# Residue changes at the interface of a helical minibinder against a four helix bundle protein

## The starting interface

The target was a four helix bundle protein from *Salinimicrobium marinum*, and the binder was a 91-residue minibinder.

Target sequence: MSDWSSTIKRRQVHNFQNLKIWQKAMDIAEQTYLTSSEFPKQEKYGLTDQIRRSAVSVPSHIAEGAVRNTDGEFRNFFGIASGSSKELLSQMILSHRLNMISKDKI

Starting binder sequence: MSELERRFSELFEELEEAAESEENSEEVRFLLKMLSIVAKIYELINELGDIAAEKGDPEERKEFKKQAREVYKLIEQVLEELEEEFEEIAQ

The predicted pose of the binder on its target:
């Protein structure tokens, strides 16, 4: 494994699924999907759709960044995770302001 | 222990206690689910911070701090909104 490990270091793009931050991002996406299923049905193609896209973007961009950077440059992981996280958090704020979190499910 | 972690802990405790109440428990459980997602985002940003501190050059560390500060501000705002919503429920 040590000689294989040296080869893999040169091409650190082979298996992004082993990255802890990818696994954490997948967990965020899964929980966002499950939680947003409780949003009002009229938002199925509105905020529910958008918040799910933002949540899926986190692990997707981490995986893409890992493939594009042979040395696993931190800048790509940071930019992807930070940007998608800001989008997701902003949409959570909007869902509250529209009374989608706690009010009646009209 | 950071101020955000204190606010997470306090709000989790309050919401979990209220979720055992029969009145408005569905709304409280929904707030708990949202809070859990925010906490996971907080943890993700912390993990990226650890990577930046270990592996980033000085410019990468500086850029990370700038963007992380923006994410932490949004986390604070979401926490405030959840706290306000819980106060309305508990009234």
């Amino acid at each position: 494994m040590s000689d294989w490990s040296s080869t893999i270091k040169r091409r650190q793009v082979h298996n992004f699924q082993n990255l802890k931050i990818w696994q954490k991002a997948m967990d965020i996406a899964e929980q966002t999907y499950l939680t947003s299923s409780e949003f009002p049905k009229q938002e199925k193609y509105g905020l529910t759709d958008q918040i799910r896209r933002s949540a899926v973007s986190v692990p997707s961009h981490i995986a893409e960044g890992a493939v594009r950077n042979t040395d696993g440059e931190f800048r790509n992981f940071f930019g992807i995770a930070s940007g998608s996280s800001k989008e997701l958090l902003s949409q959570m704020i909007l869902s509250h302001r529209l009374n989608m979190i706690s009010k009646d499910k009209i | 222990m950071s101020e955000l972690e204190r606010r997470f802990s306090e709000l989790f405790e309050e919401l979990e206690e209220a979720a055992e109440s029969e009145e408005n428990s569905e709304e409280v459980r929904f707030l708990l689910k949202m809070l859990s997602i925010v906490a996971k985002i907080y943890e993700l940003i912390n993990e990226l911070g650890d990577i930046a501190a270990e592996k980033g050059d000085p410019e990468e560390r500086k850029e990370f701090k700038k963007q992380a500060r923006e994410v932490y501000k949004l986390i604070e705002q979401v926490l405030e909104e959840l706290e306000e919503e819980f106060e309305e429920i508990a009234q």

The starting binder engaged the target through its second and third helices. On helix 2, Phe30, Lys33, Met34, Ile37, Val38, Lys40, Ile41, Leu44, Glu47, Leu48 and Ile51 ran along a target surface stretching from Phe39, Glu38 and Thr35 to Ile28 and Ile21, with target Leu88, Leu89 and Met92 alongside. On helix 3, Glu70, Val71 and Leu74 met target Lys86, while Glu81 and Glu85 reached target His96. Oily side chains filled the middle, and charged ones lay mostly around them.

No structure or outcome here was measured: each change was judged by how favorably a structure prediction model rated the resulting interface. Every round altered the parent, the best design so far, and a change was kept only if the new design was rated better.

## Leu44 and the helix 3 residues facing Lys86

Round 1 tested L44H + E70M. The pair was predicted to render the binder much less potent than the parent, and it was dropped. In the parent, Leu44 packed against target Ile21 and Ile28, and Glu70 formed a salt bridge with target Lys86. The model no longer placed the variant reliably, so its contacts could not be read. Losing the charge partner of Lys86 may have contributed, but the two changes were not separated.

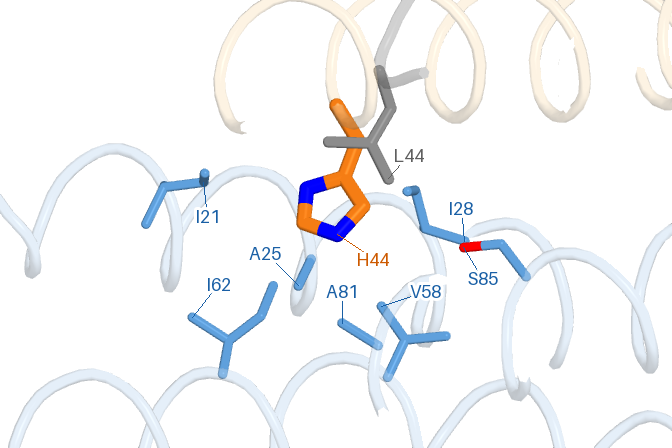
Close-up of L44H, with the old side chain gray, the new one orange and target residues Ile21, Ala25, Ile28, Val58, Ile62, Ala81 and Ser85 blue. Throughout, dashed lines are the polar contacts of just the one model drawn; the description keeps to bonds found in a majority of the models.

Round 2 tested L44I alone. Predicted binding of the target after this change remained comparable, and the parent stood. Ile44 kept Ile21 and Ile28 and added target Lys24 and Ala25, while binder Ile51 let go of Ile21. The likely reason is that one oily side chain replaced another of the same size.

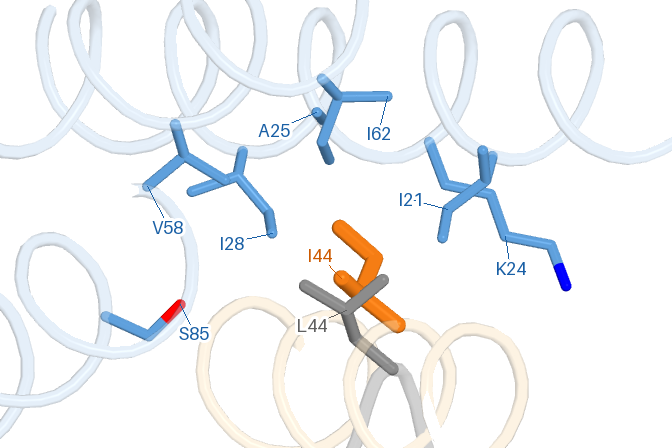
Close-up of L44I, showing target residues Ile21, Lys24, Ala25, Ile28, Val58, Ile62 and Ser85.

Round 3 tested Q67F + E70K, one helical turn apart on helix 3. Following these changes, the target was expected to be bound far worse than by the parent, which was retained. Gln67 had only grazed target Gly79, Ser82 and Lys86, whereas Glu70 held its salt bridge with Lys86. No dependable placement was modelled for either new side chain. Lys70 would have set like charges against each other at Lys86, a plausible cause, although Phe67 could also have contributed.

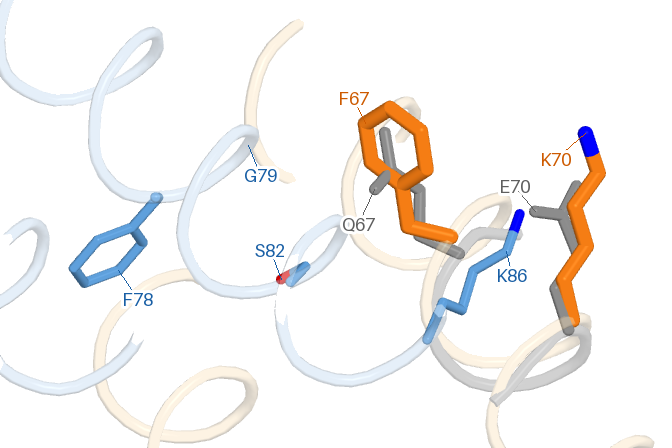
Close-up of Q67F and E70K, showing target residues Phe78, Gly79, Ser82 and Lys86.

Round 4 tested L44K + Q77R. Introduced into this binder, the pair was a large predicted setback, and neither change was carried forward. Leu44 had packed on Ile21 and Ile28, and Gln77 on target Ile93; the variant's own contacts were too uncertain to interpret. A positive charge at position 44 probably suited the oily surroundings poorly, but Arg77 arrived in the same round and cannot be excluded.

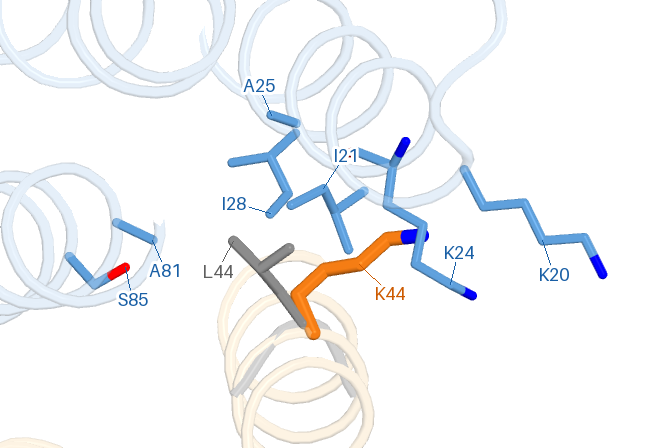
Close-up of L44K, laid onto the earlier design's pose, showing target residues Lys20, Ile21, Lys24, Ala25, Ile28, Ala81 and Ser85.

## Lys40 and the two ends of helix 3

Round 5 tested K40A. Predicted engagement of the target by this variant persisted unchanged, and the parent stood. Lys40 had lain over target Asp27, Ile28 and Gln31; Ala40 touched only Ile28. The long side chain therefore seemed to contribute little that the interface depended on.

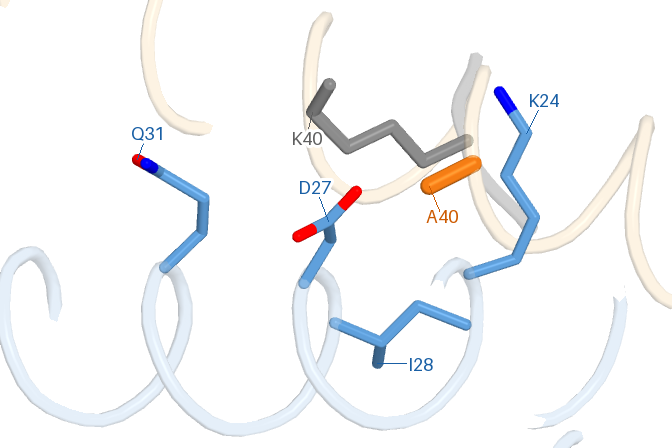
Close-up of K40A, showing target residues Lys24, Asp27, Ile28 and Gln31.

Round 6 tested E60K + E85I, near opposite ends of helix 3. The pair was predicted to leave the binder about as potent as the parent, and it was not adopted. Glu60 had packed on target Arg75; Lys60 instead hydrogen-bonded to target Asn76. Glu85 had hydrogen-bonded to His96 and packed on it; Ile85 kept the packing and added target Met100. Binder Gln67 also gained Gly79. Contacts lost and gained may simply have balanced.

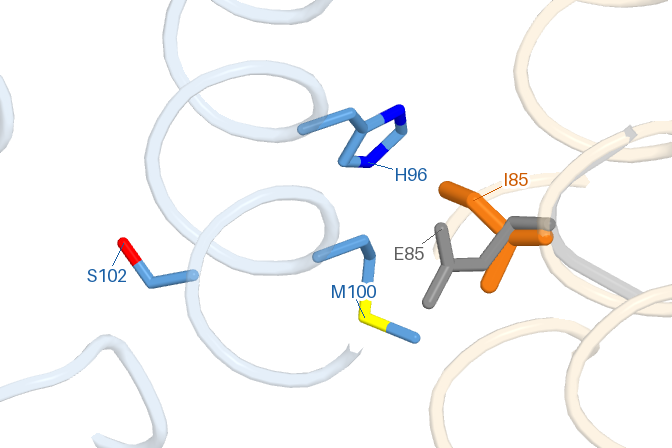
Close-up of E85I, showing target residues His96, Met100 and Ser102.

## Around Phe78 and back to Leu44

Round 7 tested L48K + Q67N. Predicted binding of the target after these changes deteriorated, and the parent was kept. Leu48 had packed on target Phe78, and Gln67 had made only slight contact with Gly79, Ser82 and Lys86. Neither replacement was placed with confidence. A long, charged side chain may have been hard to accommodate beside Phe78, though the share due to Asn67 is unknown.

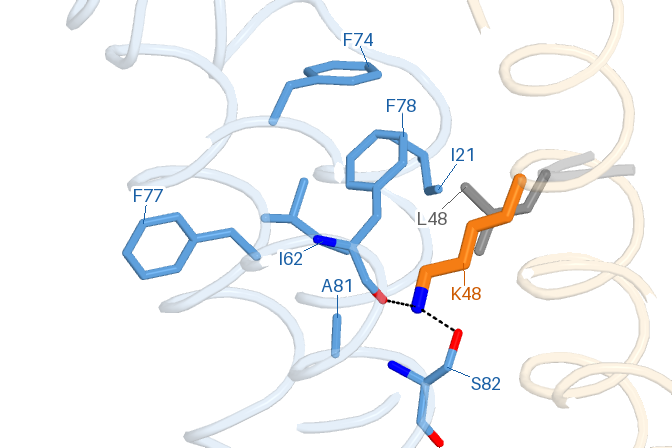
Close-up of L48K, showing target residues Ile21, Ile62, Phe74, Phe77, Phe78, Ala81 and Ser82.

Round 8 tested E63Q + E85D. Following these changes, the target was expected to be bound as well as by the parent, which remained in place. Position 63 had no lasting contact with the target before or after. Asp85, one carbon shorter than Glu85, retained both the hydrogen bond to His96 and the packing on it, and binder Lys55 picked up target Phe74. Conserving the acid probably explains the small effect at position 85.

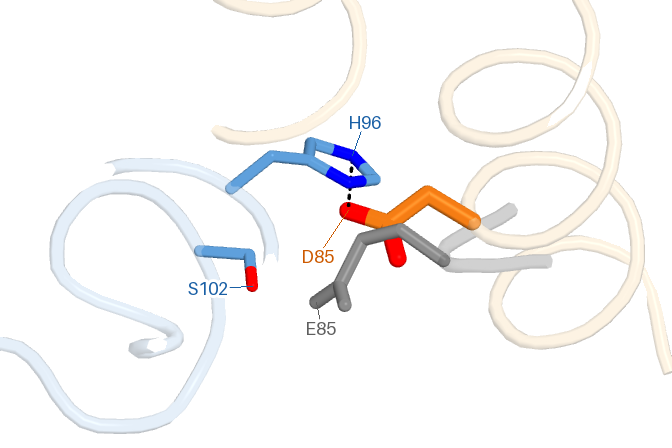
Close-up of E85D, showing target residues His96 and Ser102.

Round 9 tested E27T + L48D. Introduced into this binder, the pair was a neutral change by prediction, and it was left out of the parent. Thr27 merely brushed target Ser102, where Glu27 had made no steady contact. Asp48 still packed on Phe78, added Ile21, and hydrogen-bonded through its side chain to the backbone of Phe78; Ile51 lost Ile21. That hydrogen bond may have compensated for placing a charge where Leu48 had been.

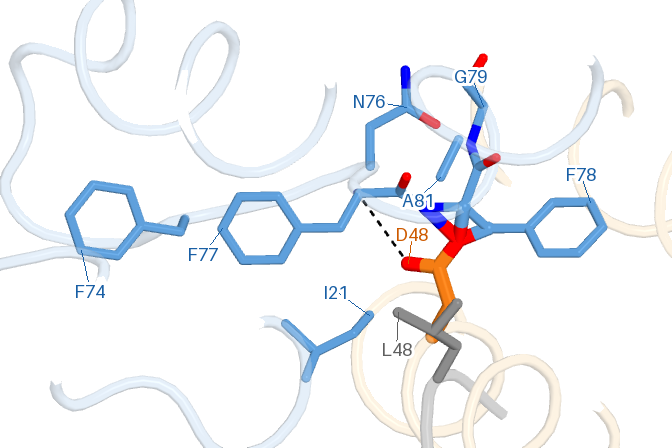
Close-up of L48D, showing target residues Ile21, Phe74, Asn76, Phe77, Phe78, Gly79 and Ala81.

Round 10 tested L44F. Predicted engagement of the target by this variant held steady, and the parent stood. Phe44 kept Ile21 and Ile28 and reached further, to target Ala25, Val58, Ile62 and Ala81, while Gln67 gained a hydrogen bond to Lys86. The site evidently tolerated a larger oily side chain, yet the additional contacts brought no predicted gain.

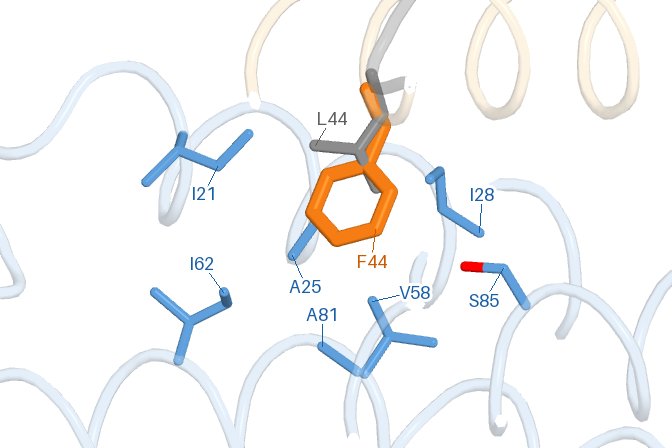
Close-up of L44F, showing target residues Ile21, Ala25, Ile28, Val58, Ile62, Ala81 and Ser85.

## The Lys86 to His96 flank and Lys33

Round 11 tested V71I + E81H. The pair was predicted to render the binder more potent than the parent, and the variant became the new parent. Val71 had packed on Lys86; the larger Ile71 added Ser82. Glu81 had contacted His96 by packing and a hydrogen bond and had formed a salt bridge with target Arg97; His81 packed on Ile93 and His96 instead. Wider packing may have outweighed the lost polar contacts, but the two changes were never tested apart.

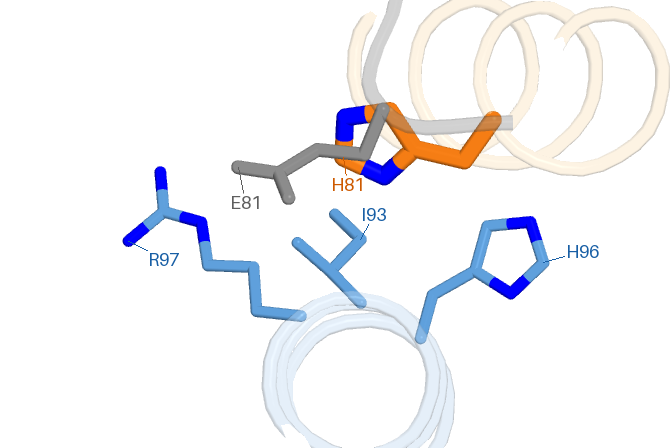
Close-up of E81H, showing target residues Ile93, His96 and Arg97.

Round 12 tested K33F. Predicted binding of the target after this change deteriorated, and the parent was retained. Lys33 had packed on Thr35 and formed a salt bridge with Glu38. Phe33 spread over target Thr32, Thr35, Ser36 and Phe39, and binder Glu26 gained target Pro40, but Phe30 lost Thr35 and Glu38, and Met34 lost Thr35. The bulky ring probably disturbed its neighbors more than its own contacts repaid.

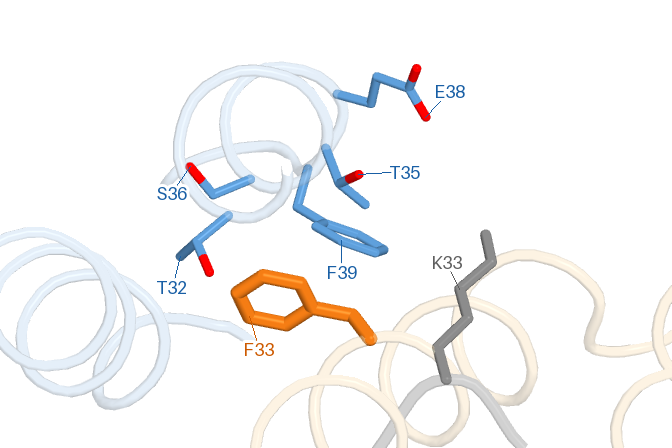
Close-up of K33F, showing target residues Thr32, Thr35, Ser36, Glu38 and Phe39.

Round 13 tested I71H + E85L. Following these changes, the target was expected to be bound as well as by the parent, and neither was carried forward. Ile71 had packed on Ser82 and Lys86. His71 kept that packing and added side-chain hydrogen bonds to Ser85 and to the backbone of Ser82 and Lys86. Leu85 held His96 and gained target Ile101, while Gln77 lost Ile93. The contacts do not show why these additions brought no predicted benefit.

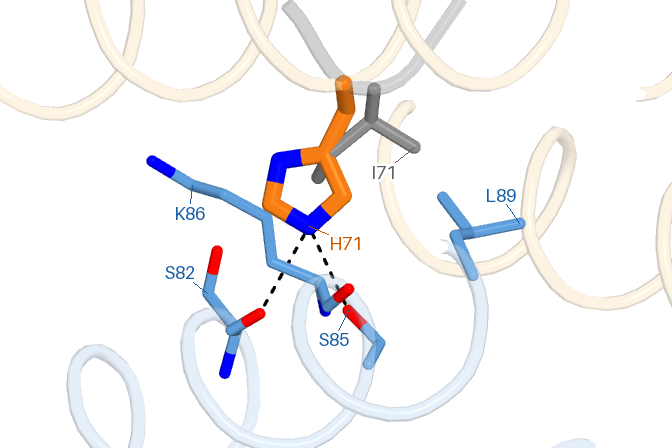
Close-up of I71H, showing target residues Ser82, Ser85, Lys86 and Leu89.

## The Thr35 to Met92 face of helix 2

Round 14 tested K33G. Introduced into this binder, the change was a predicted improvement, and it was carried into the parent. Lys33 gave up its packing on Thr35 and its salt bridge with Glu38; Gly33 only skimmed Gln31 and Thr35. Elsewhere, binder Ser36 gained Gln31, and Glu47 exchanged its salt bridge with Lys24 for packing on Ile21. Removing bulk may have let the surrounding residues settle better, although the contacts alone do not prove it.

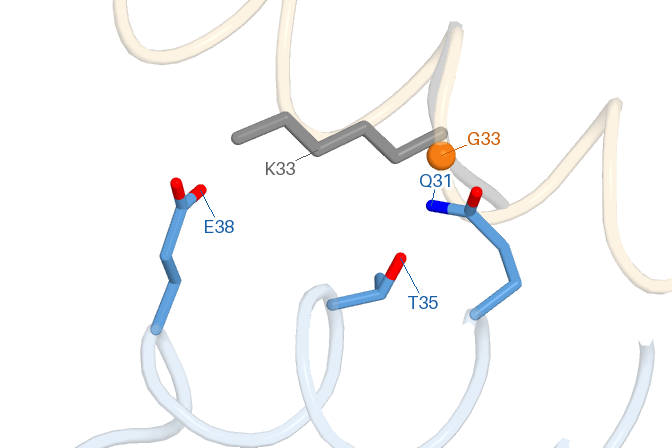
Close-up of K33G, showing target residues Gln31, Thr35 and Glu38.

Round 15 tested I37G + Q67A. Predicted engagement of the target by this variant waned severely, and the parent stood. Ile37 had packed on Gln31, Thr32, Thr35 and Met92, and Gln67 had hydrogen-bonded to Lys86. The model gave no trustworthy placement for the variant. Stripping a large oily side chain from position 37 was a likely cause, but Ala67 was not tested separately.

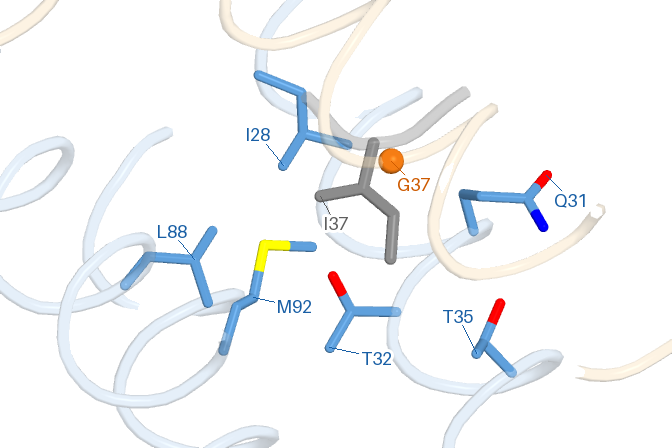
Close-up of I37G, showing target residues Ile28, Gln31, Thr32, Thr35, Leu88 and Met92.

Round 16 tested M34Q + K55Y. The pair was predicted to make the binder more potent than the parent, and both changes were adopted. Met34 had packed on Thr35 and Met92; Gln34 kept Met92 and gained a hydrogen bond to His96. Position 55 had no steady contact before or after, and His81 lost Ile93. The new polar contact may have helped, though Tyr55 was not tested apart from it.

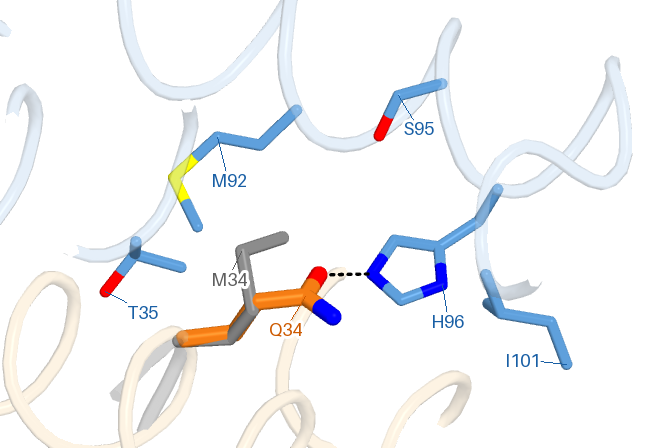
Close-up of M34Q, showing target residues Thr35, Met92, Ser95, His96 and Ile101.

## The final complex and what the target wants

The round 16 variant was the best design overall, combining V71I, E81H, K33G, M34Q and K55Y. It was predicted to bind far better than the starting design.

Final binder sequence: MSELERRFSELFEELEEAAESEENSEEVRFLLGQLSIVAKIYELINELGDIAAEYGDPEERKEFKKQAREIYKLIEQVLEHLEEEFEEIAQ

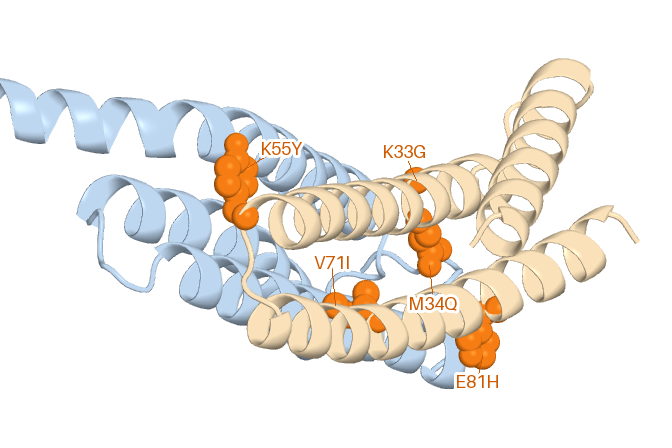
The whole final complex, with the target pale blue, the binder pale orange and the side chains that differ from the start shown as orange spheres.

The predictions favored an oily ridge on helix 2. Position 44 accepted Leu, Ile or Phe against Ile21 and Ile28, whereas His and Lys appeared only in pairs that fared far worse. Ile37 seemed similarly important beside Thr35 and Met92, though its loss was tested only together with Q67A. Position 48 was less strict: Asp was tolerated in one pair, while Lys belonged to a losing one.

Near Thr35, the clearest lesson came from single changes at position 33, where Gly was favored over Lys and Phe was disfavored. Small size mattered more there than additional contacts. Beside it, Gln34 could reach both Met92 and His96, a promising but unisolated combination.

On helix 3, an acid at position 70 suited Lys86; both replacements, Met and Lys, sat in pairs that fared far worse. Ile71 and His81 were favored together. Positions 40 and 85 were forgiving, and are reasonable places to vary a design for other purposes. Overall, the predictions advise keeping the center oily, matching Lys86 with a negative charge, and avoiding both bulk at position 33 and positive charge at position 44.